# Fitting a minibinder to an oily surface with charged edges

An oily patch bordered by charges poses an awkward chemical problem. A binder has to cover the hydrophobic side chains closely enough to exclude water, without stranding the charged groups next to them. Here the patch lies on a sequence from a nucleotidyltransferase substrate binding protein of Gammaproteobacteria, whose helices present leucine, isoleucine, methionine and aromatic rings alongside arginine and aspartate.

Target sequence: MLYLNVEHLRRCMQTLDSSLTFYRKAEPDSIDQEVFRNAIIKSYELTQETAFKLLKKALKAYGHGGKKLESIPIKTFCAWLLIMT

The starting minibinder has 64 residues and meets the site mainly through its first helix.

Starting sequence: MRWRRRWRSRRARRLERLERQAQEFLAVAEAILSALVDGPPSEEELLAQFRRRVARARRRFLSD

Each mutant is made from the best design so far, called the reference, and compared with it. All structures and binding effects described here are predicted by computer, not measured in a laboratory.

## 1. Leu15Arg and Phe25Met

With Leu15Arg and Phe25Met in the binder's first helix, predicted binding is stronger. Leu15 lay against target Arg37, whereas Arg15 meets target Tyr23 and hydrogen-bonds to the backbone of target Arg24. Binder Arg11 trades its uncomfortable proximity to target Arg37 for a salt bridge with Asp29, which may help. The flexible Met25 keeps target Tyr44, Thr47 and Gln48, exchanging Phe52 for Leu16. Both replacements are carried forward.

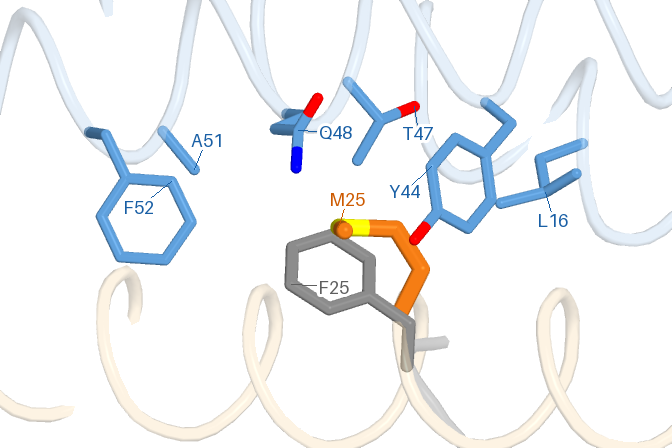
Phe25Met, with the old side chain in gray, the new one in orange, and target residues including Leu16, Tyr44 and Phe52 in blue. Dashes in these pictures mark polar contacts in a single prediction; some don't hold up in repeat predictions, and the text doesn't count them.

## 2. Glu19Arg and Leu26Ala

Glu19Arg and Leu26Ala make the modelled interaction far weaker, and the binder can no longer be placed reliably. In the reference, Glu19 forms a salt bridge with target Arg24, and Leu26 covers target Met13, Leu16 and Asp17. Reversing the charge and shrinking the leucine could each do damage.

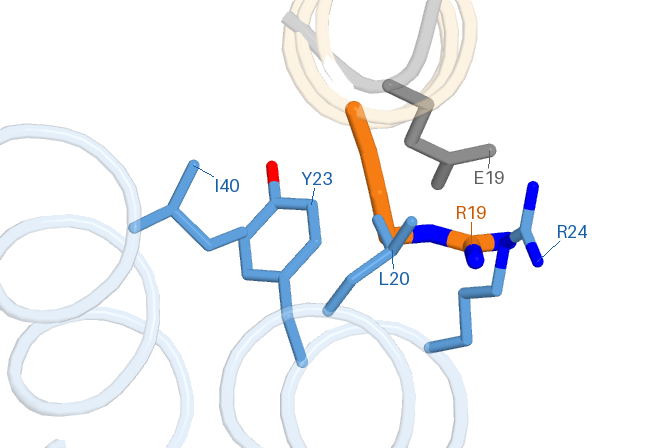
Glu19Arg, laid onto the reference pose, near target Leu20, Tyr23 and Arg24.

## 3. Arg15Tyr and Leu36Met

Pairing Arg15Tyr with Leu36Met weakens predicted binding. Tyr15 leaves target Tyr23 and Arg24 for Arg37, and binder Arg11 loses its salt bridge. Further along the helix, Met36 adds target Val6 and Ala58 to its contact with Leu54, but the lost polar interactions may matter more.

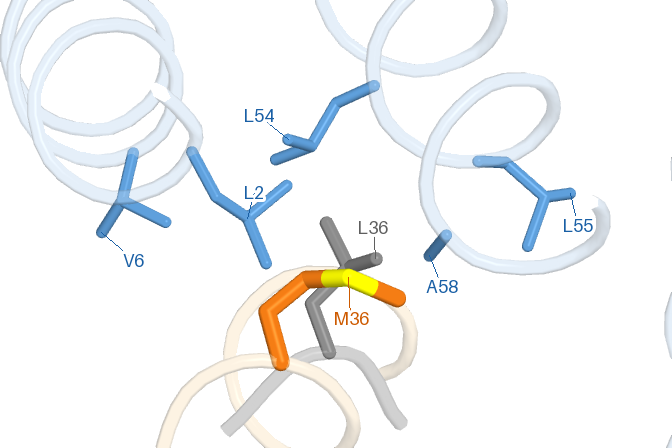
Leu36Met among target Val6, Leu54 and Ala58.

## 4. Pro40Ala and Arg53Asp

The modelled interaction gets weaker with Pro40Ala in the binder's loop and Arg53Asp in its second helix. Pro40 rested on target Ile72 and Phe77, while Arg53 hydrogen-bonded to the backbone of target Ile83. Neither smaller successor holds a lasting contact, and the binder shifts. Either loss could be responsible.

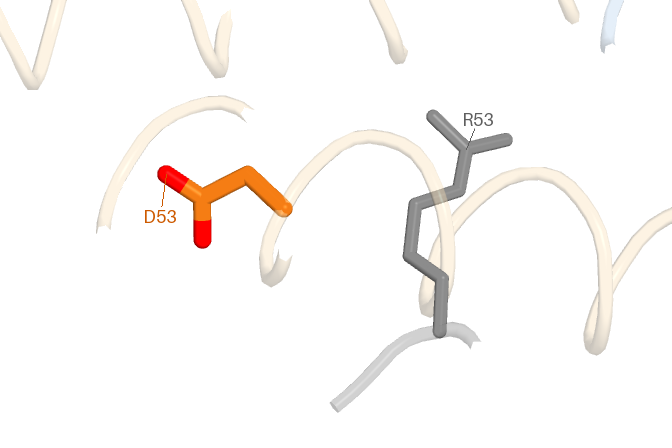
Arg53Asp, with the old binder laid onto the new pose and no target residue near enough to draw.

## 5. Leu18Phe and Pro40Ile

Leu18Phe and Pro40Ile give stronger predicted binding. Phe18, in the first helix, keeps the leucine's contacts with target Tyr23, Arg37 and Ile40 and extends to Ile41. The new loop isoleucine finds no regular partner, while binder Leu46 picks up target Ile83. The ring's broader hydrophobic coverage is a plausible cause, although its effect is not isolated. Both replacements join the reference.

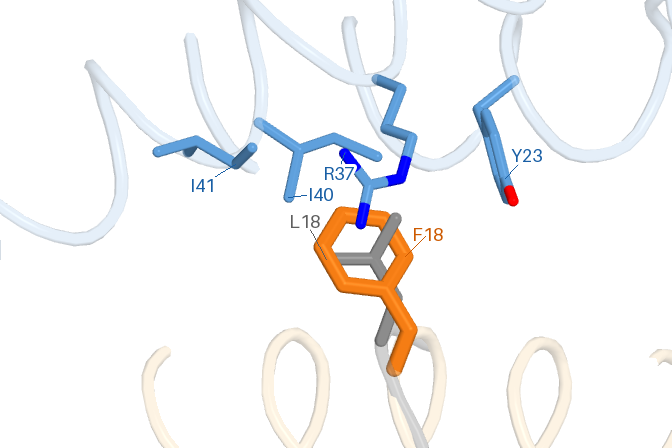
Leu18Phe beside target Tyr23, Arg37, Ile40 and Ile41.

## 6. Gln21His and Glu30Phe

Predicted binding is much weaker with Gln21His and Glu30Phe. Locally, little explains this: binder position 21 still only grazes target Tyr44, and position 30 still lies on target Met13. The binder moves as a whole, however, with its Val28, Leu33 and Pro41 losing target Phe52, Arg10 and Trp80, respectively.

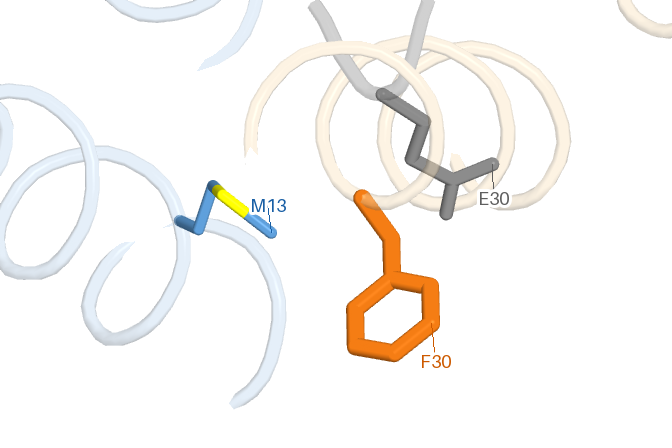
Glu30Phe next to target Met13.

## 7. Arg15Lys and Leu33Met

Arg15Lys and Leu33Met leave predicted binding about the same. Lys15 preserves the positive charge and the contact with target Tyr23. Met33 occupies the leucine's place among target Val6, Leu9, Arg10 and Met13. Similar chemistry appears to do a similar job, and the reference stands.

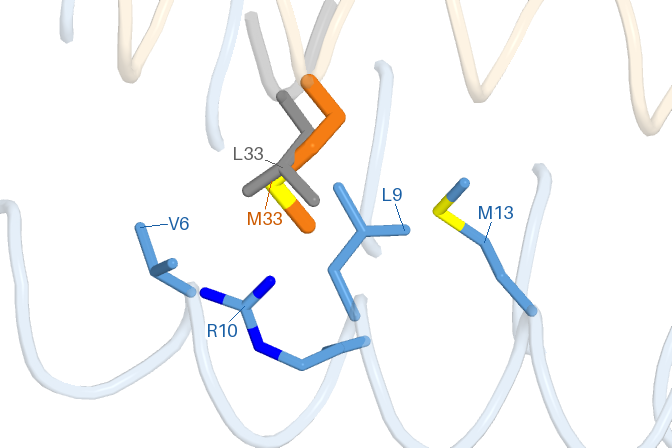
Leu33Met among target Val6, Leu9, Arg10 and Met13.

## 8. Phe18Ala and Ala35Val

With Phe18Ala and Ala35Val, the modelled interaction gets far weaker. Ala18 reaches only target Tyr23, giving up Arg37, Ile40 and Ile41, and binder Gln23 loses target Leu20 and Arg24. Val35 gains target Phe77, probably poor compensation for the missing ring.

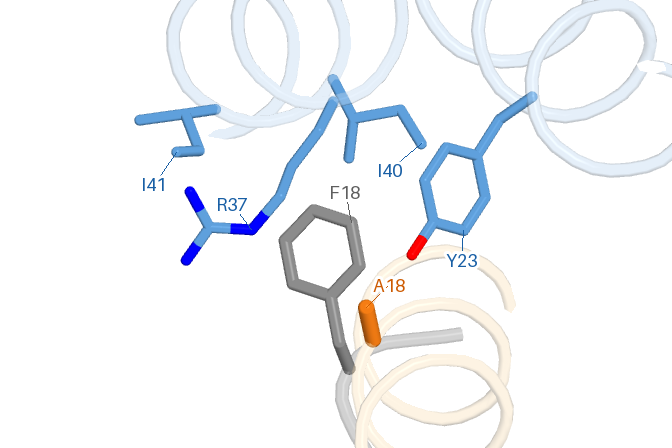
Phe18Ala with target Tyr23, Arg37, Ile40 and Ile41.

## 9. Phe18Leu and Ile32Tyr

Phe18Leu and Ile32Tyr sharply weaken predicted binding, leaving no trustworthy bound arrangement. Leucine served at binder position 18 in earlier references, so suspicion falls on Tyr32. The isoleucine it replaces nestles among target Ala51, Phe52, Leu55 and Phe77, where a long ring with a polar tip may not fit.

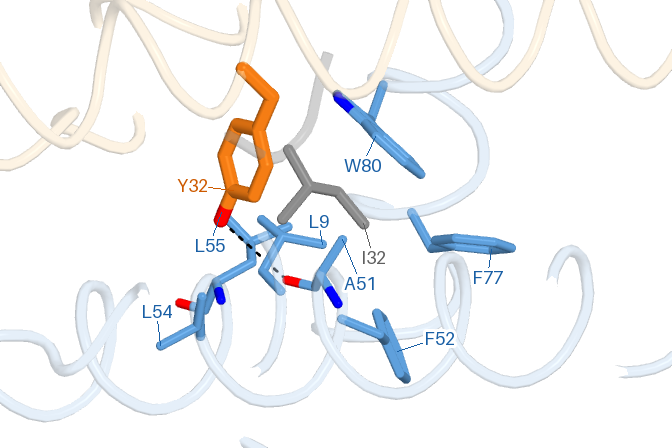
Ile32Tyr with target residues including Ala51, Phe52, Leu55 and Phe77.

## 10. Leu26Val and Arg53Lys

For Leu26Val with Arg53Lys, predicted binding is weaker. The shorter Val26 keeps target Leu16 but no longer reaches Met13 or Asp17. Lys53 loses the arginine's hydrogen bond to target Ile83 and merely brushes Leu82. Keeping the chemical class seems insufficient when reach and shape change.

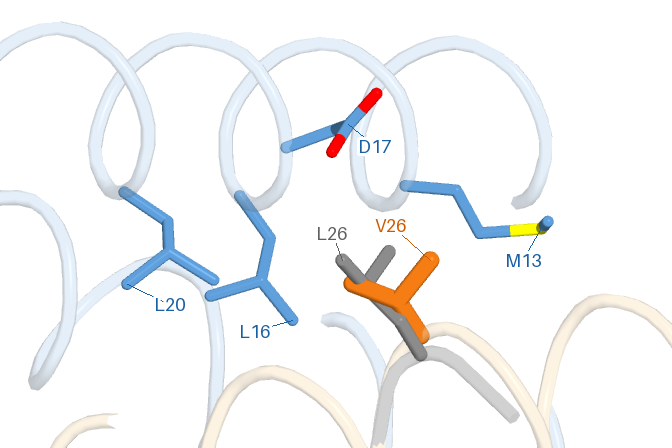
Leu26Val near target Met13, Leu16, Asp17 and Leu20.

## 11. Phe18Val and Ala35Ile

Phe18Val and Ala35Ile weaken the modelled interaction. Val18 retains target Tyr23, Arg37 and Ile40 but misses Ile41, again suggesting that size helps here. Ile35 makes no lasting contact. The binder also shifts, breaking the hydrogen bond from its Gln23 to target Arg24.

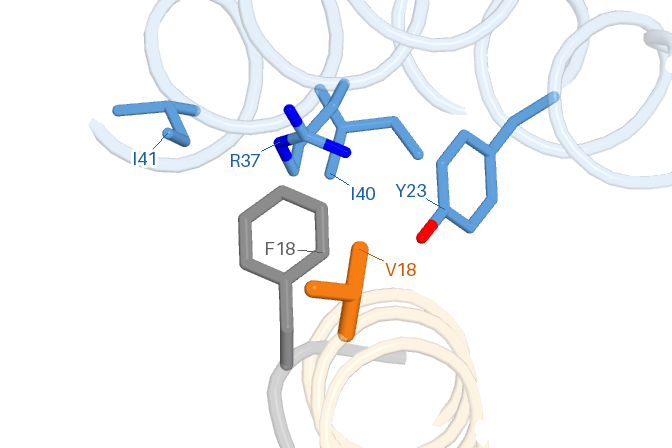
Phe18Val beside target Tyr23, Arg37, Ile40 and Ile41.

## 12. Gln21Ala and Leu26Tyr

After Gln21Ala and Leu26Tyr, predicted binding is essentially unchanged. Binder position 21 stays at the fringe of target Tyr44, and Tyr26 spans target Met13, Leu16 and Asp17 just as leucine does. There appears to be room for a ring here, but neither replacement is kept.

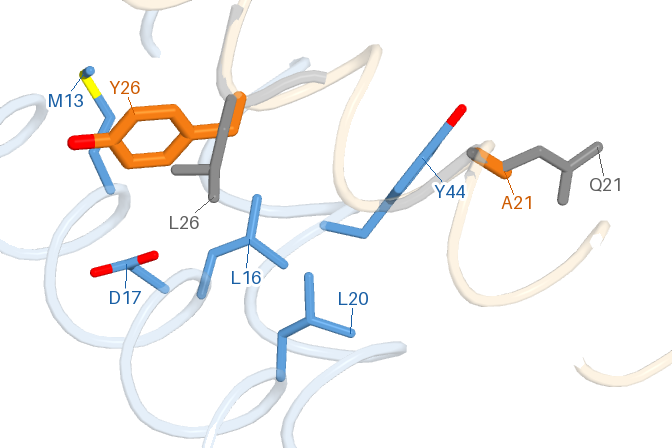
Leu26Tyr and Gln21Ala with target Met13, Leu16, Asp17, Leu20 and Tyr44.

## 13. Val28Gly and Leu33Tyr

The mutant carrying Val28Gly and Leu33Tyr has far weaker predicted binding. Tyr33 keeps the leucine's neighbours, but Gly28 gives up target Phe52. In the shifted complex, binder Ile32 also loses target Ala51, Phe52 and Leu55. Glycine may loosen the helix, or the bulky tyrosine may lever it away.

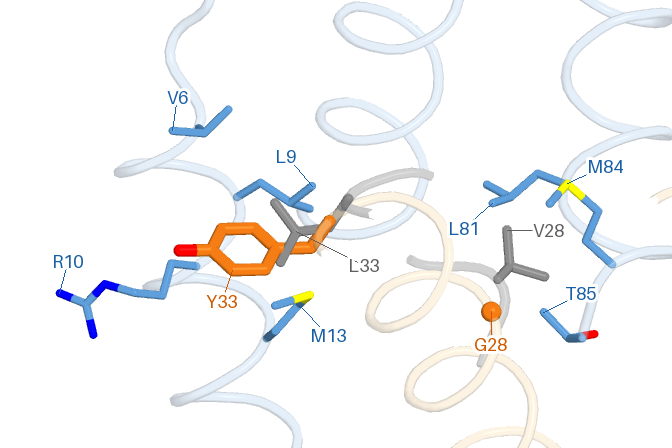
Leu33Tyr and Val28Gly with target residues including Val6, Leu9, Met13 and Met84.

## 14. Glu19Phe and Pro41Val

Glu19Phe and Pro41Val make the modelled interaction much weaker. Phe19 lies against target Leu20, Tyr23 and Arg24 but cannot form the glutamate's salt bridge. In the loop, position 41 switches from target Trp80 to Tyr62 as the binder moves. Together with mutant 2, this suggests that the negative charge matters, though neither tests it alone.

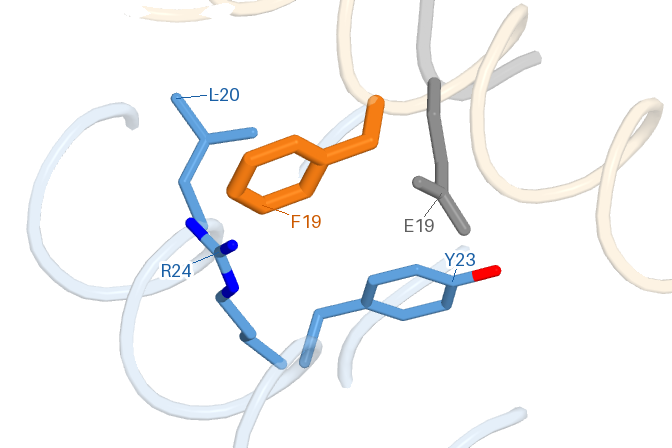
Glu19Phe near target Leu20, Tyr23 and Arg24.

## 15. Glu30Arg and Leu46Ala

Predicted binding holds about level with Glu30Arg and Leu46Ala. Arg30 still touches target Met13 despite the reversed charge. In the second helix, Ala46 keeps target Trp80 and loses Ile83. Neither that charge nor that contact seems essential, and the reference is retained.

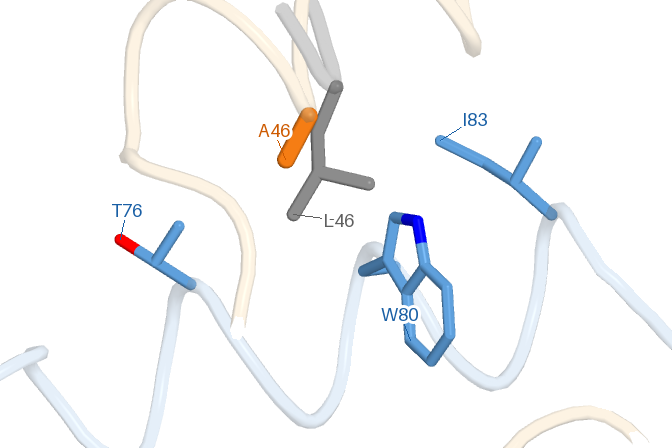
Leu46Ala with target Thr76, Trp80 and Ile83.

## 16. Leu26Tyr and Ala29Trp

Combining Leu26Tyr with Ala29Trp greatly weakens predicted binding. Tyr26 was tolerated in mutant 12, which points to the tryptophan. Ala29 touched only target Met13, while Trp29 also reaches Thr47, Gln48 and Ala51. Its bulk probably acts as a wedge: the binder shifts, and its Glu19 and Gln23 lose target Leu20.

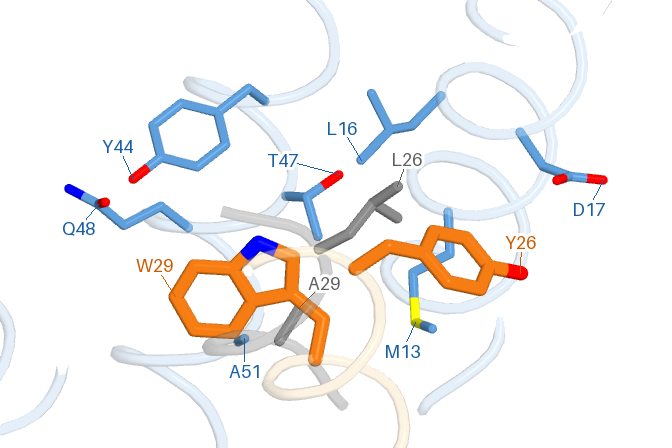
Ala29Trp and Leu26Tyr with target residues including Met13, Leu16, Thr47, Gln48 and Ala51.

## 17. Glu30Leu and Leu46Val

Glu30Leu and Leu46Val make little difference to the modelled interaction. Leu30 stays on target Met13, while Val46 retains target Trp80 without Ile83. Both binder positions again look tolerant, and the replacements are not carried forward.

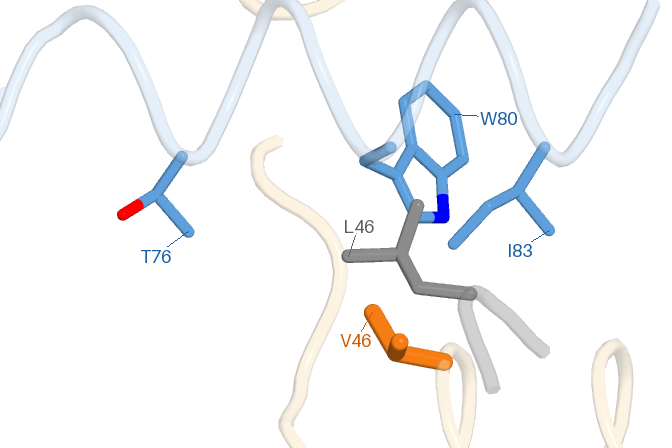
Leu46Val with target Thr76, Trp80 and Ile83.

## 18. Arg15Phe and Gln23Tyr

With Arg15Phe and Gln23Tyr, the modelled interaction gets stronger. Arg15 touched only target Tyr23, whereas Phe15 also covers Arg37, Ile40 and Ile41. The binder's new Tyr23 keeps target Leu20 and lies against Arg24 in place of the glutamine's hydrogen bond.

The binder settles differently, with its Phe18 leaving target Tyr23 and Arg37 and reaching Tyr44. Wider hydrophobic coverage plausibly outweighs the loss of binder Arg11's salt bridge, but neither replacement can claim the credit alone. Both are kept.

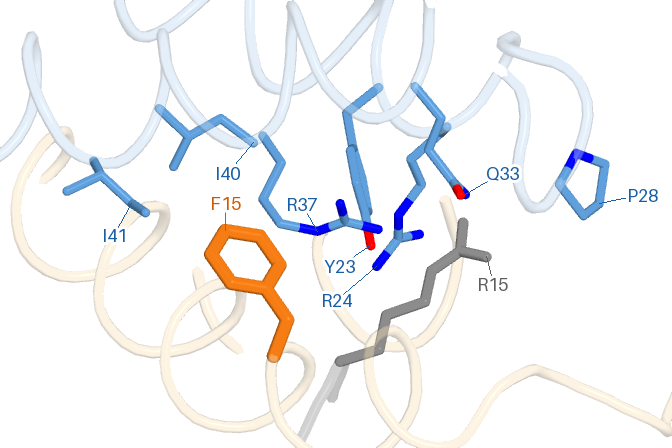
Arg15Phe with target residues including Tyr23, Arg37, Ile40 and Ile41.

## What this target wants from a binder

Mutant 18 is the best design overall, with far stronger predicted binding than the start. It carries Leu15Phe, Leu18Phe, Gln23Tyr, Phe25Met and Pro40Ile.

Final sequence: MRWRRRWRSRRARRFERFERQAYEMLAVAEAILSALVDGIPSEEELLAQFRRRVARARRRFLSD

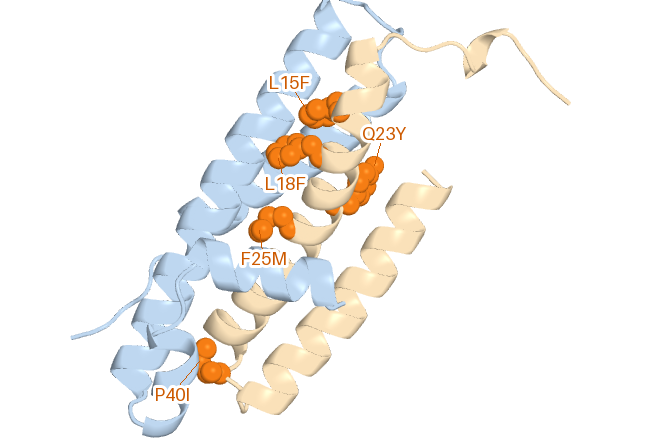
The final complex, with the target in pale blue, the binder in pale orange, and side chains that differ from the start as orange spheres.

The predictions favor a first helix with aromatic rings toward one end and aliphatic side chains toward the other. Binder Phe15 and Phe18 cover the patch around target Ile40 and Ile41, and binder Tyr23 lies over target Leu20. Between these rings, Glu19 supplies a negative partner for target Arg24.

Further along the binder, fit appears to matter more than bulk. The favored pattern has Met25 against target Tyr44, at least leucine's reach at 26, valine at 28, a small alanine at 29, and nonaromatic hydrophobic residues at 32, 33 and 36. Positions 30 and 46 accept several alternatives. The second helix adds support in the final model, with Phe50 on target Phe77 and Leu81, and Arg60 paired with target Asp17.

Because the replacements came in pairs, these individual preferences are inferences. With that caution, the predictions argue against removing the binder's negative charge at 19, shrinking 18 or 26, placing glycine at 28, or crowding 29, 32 or 33 with large rings.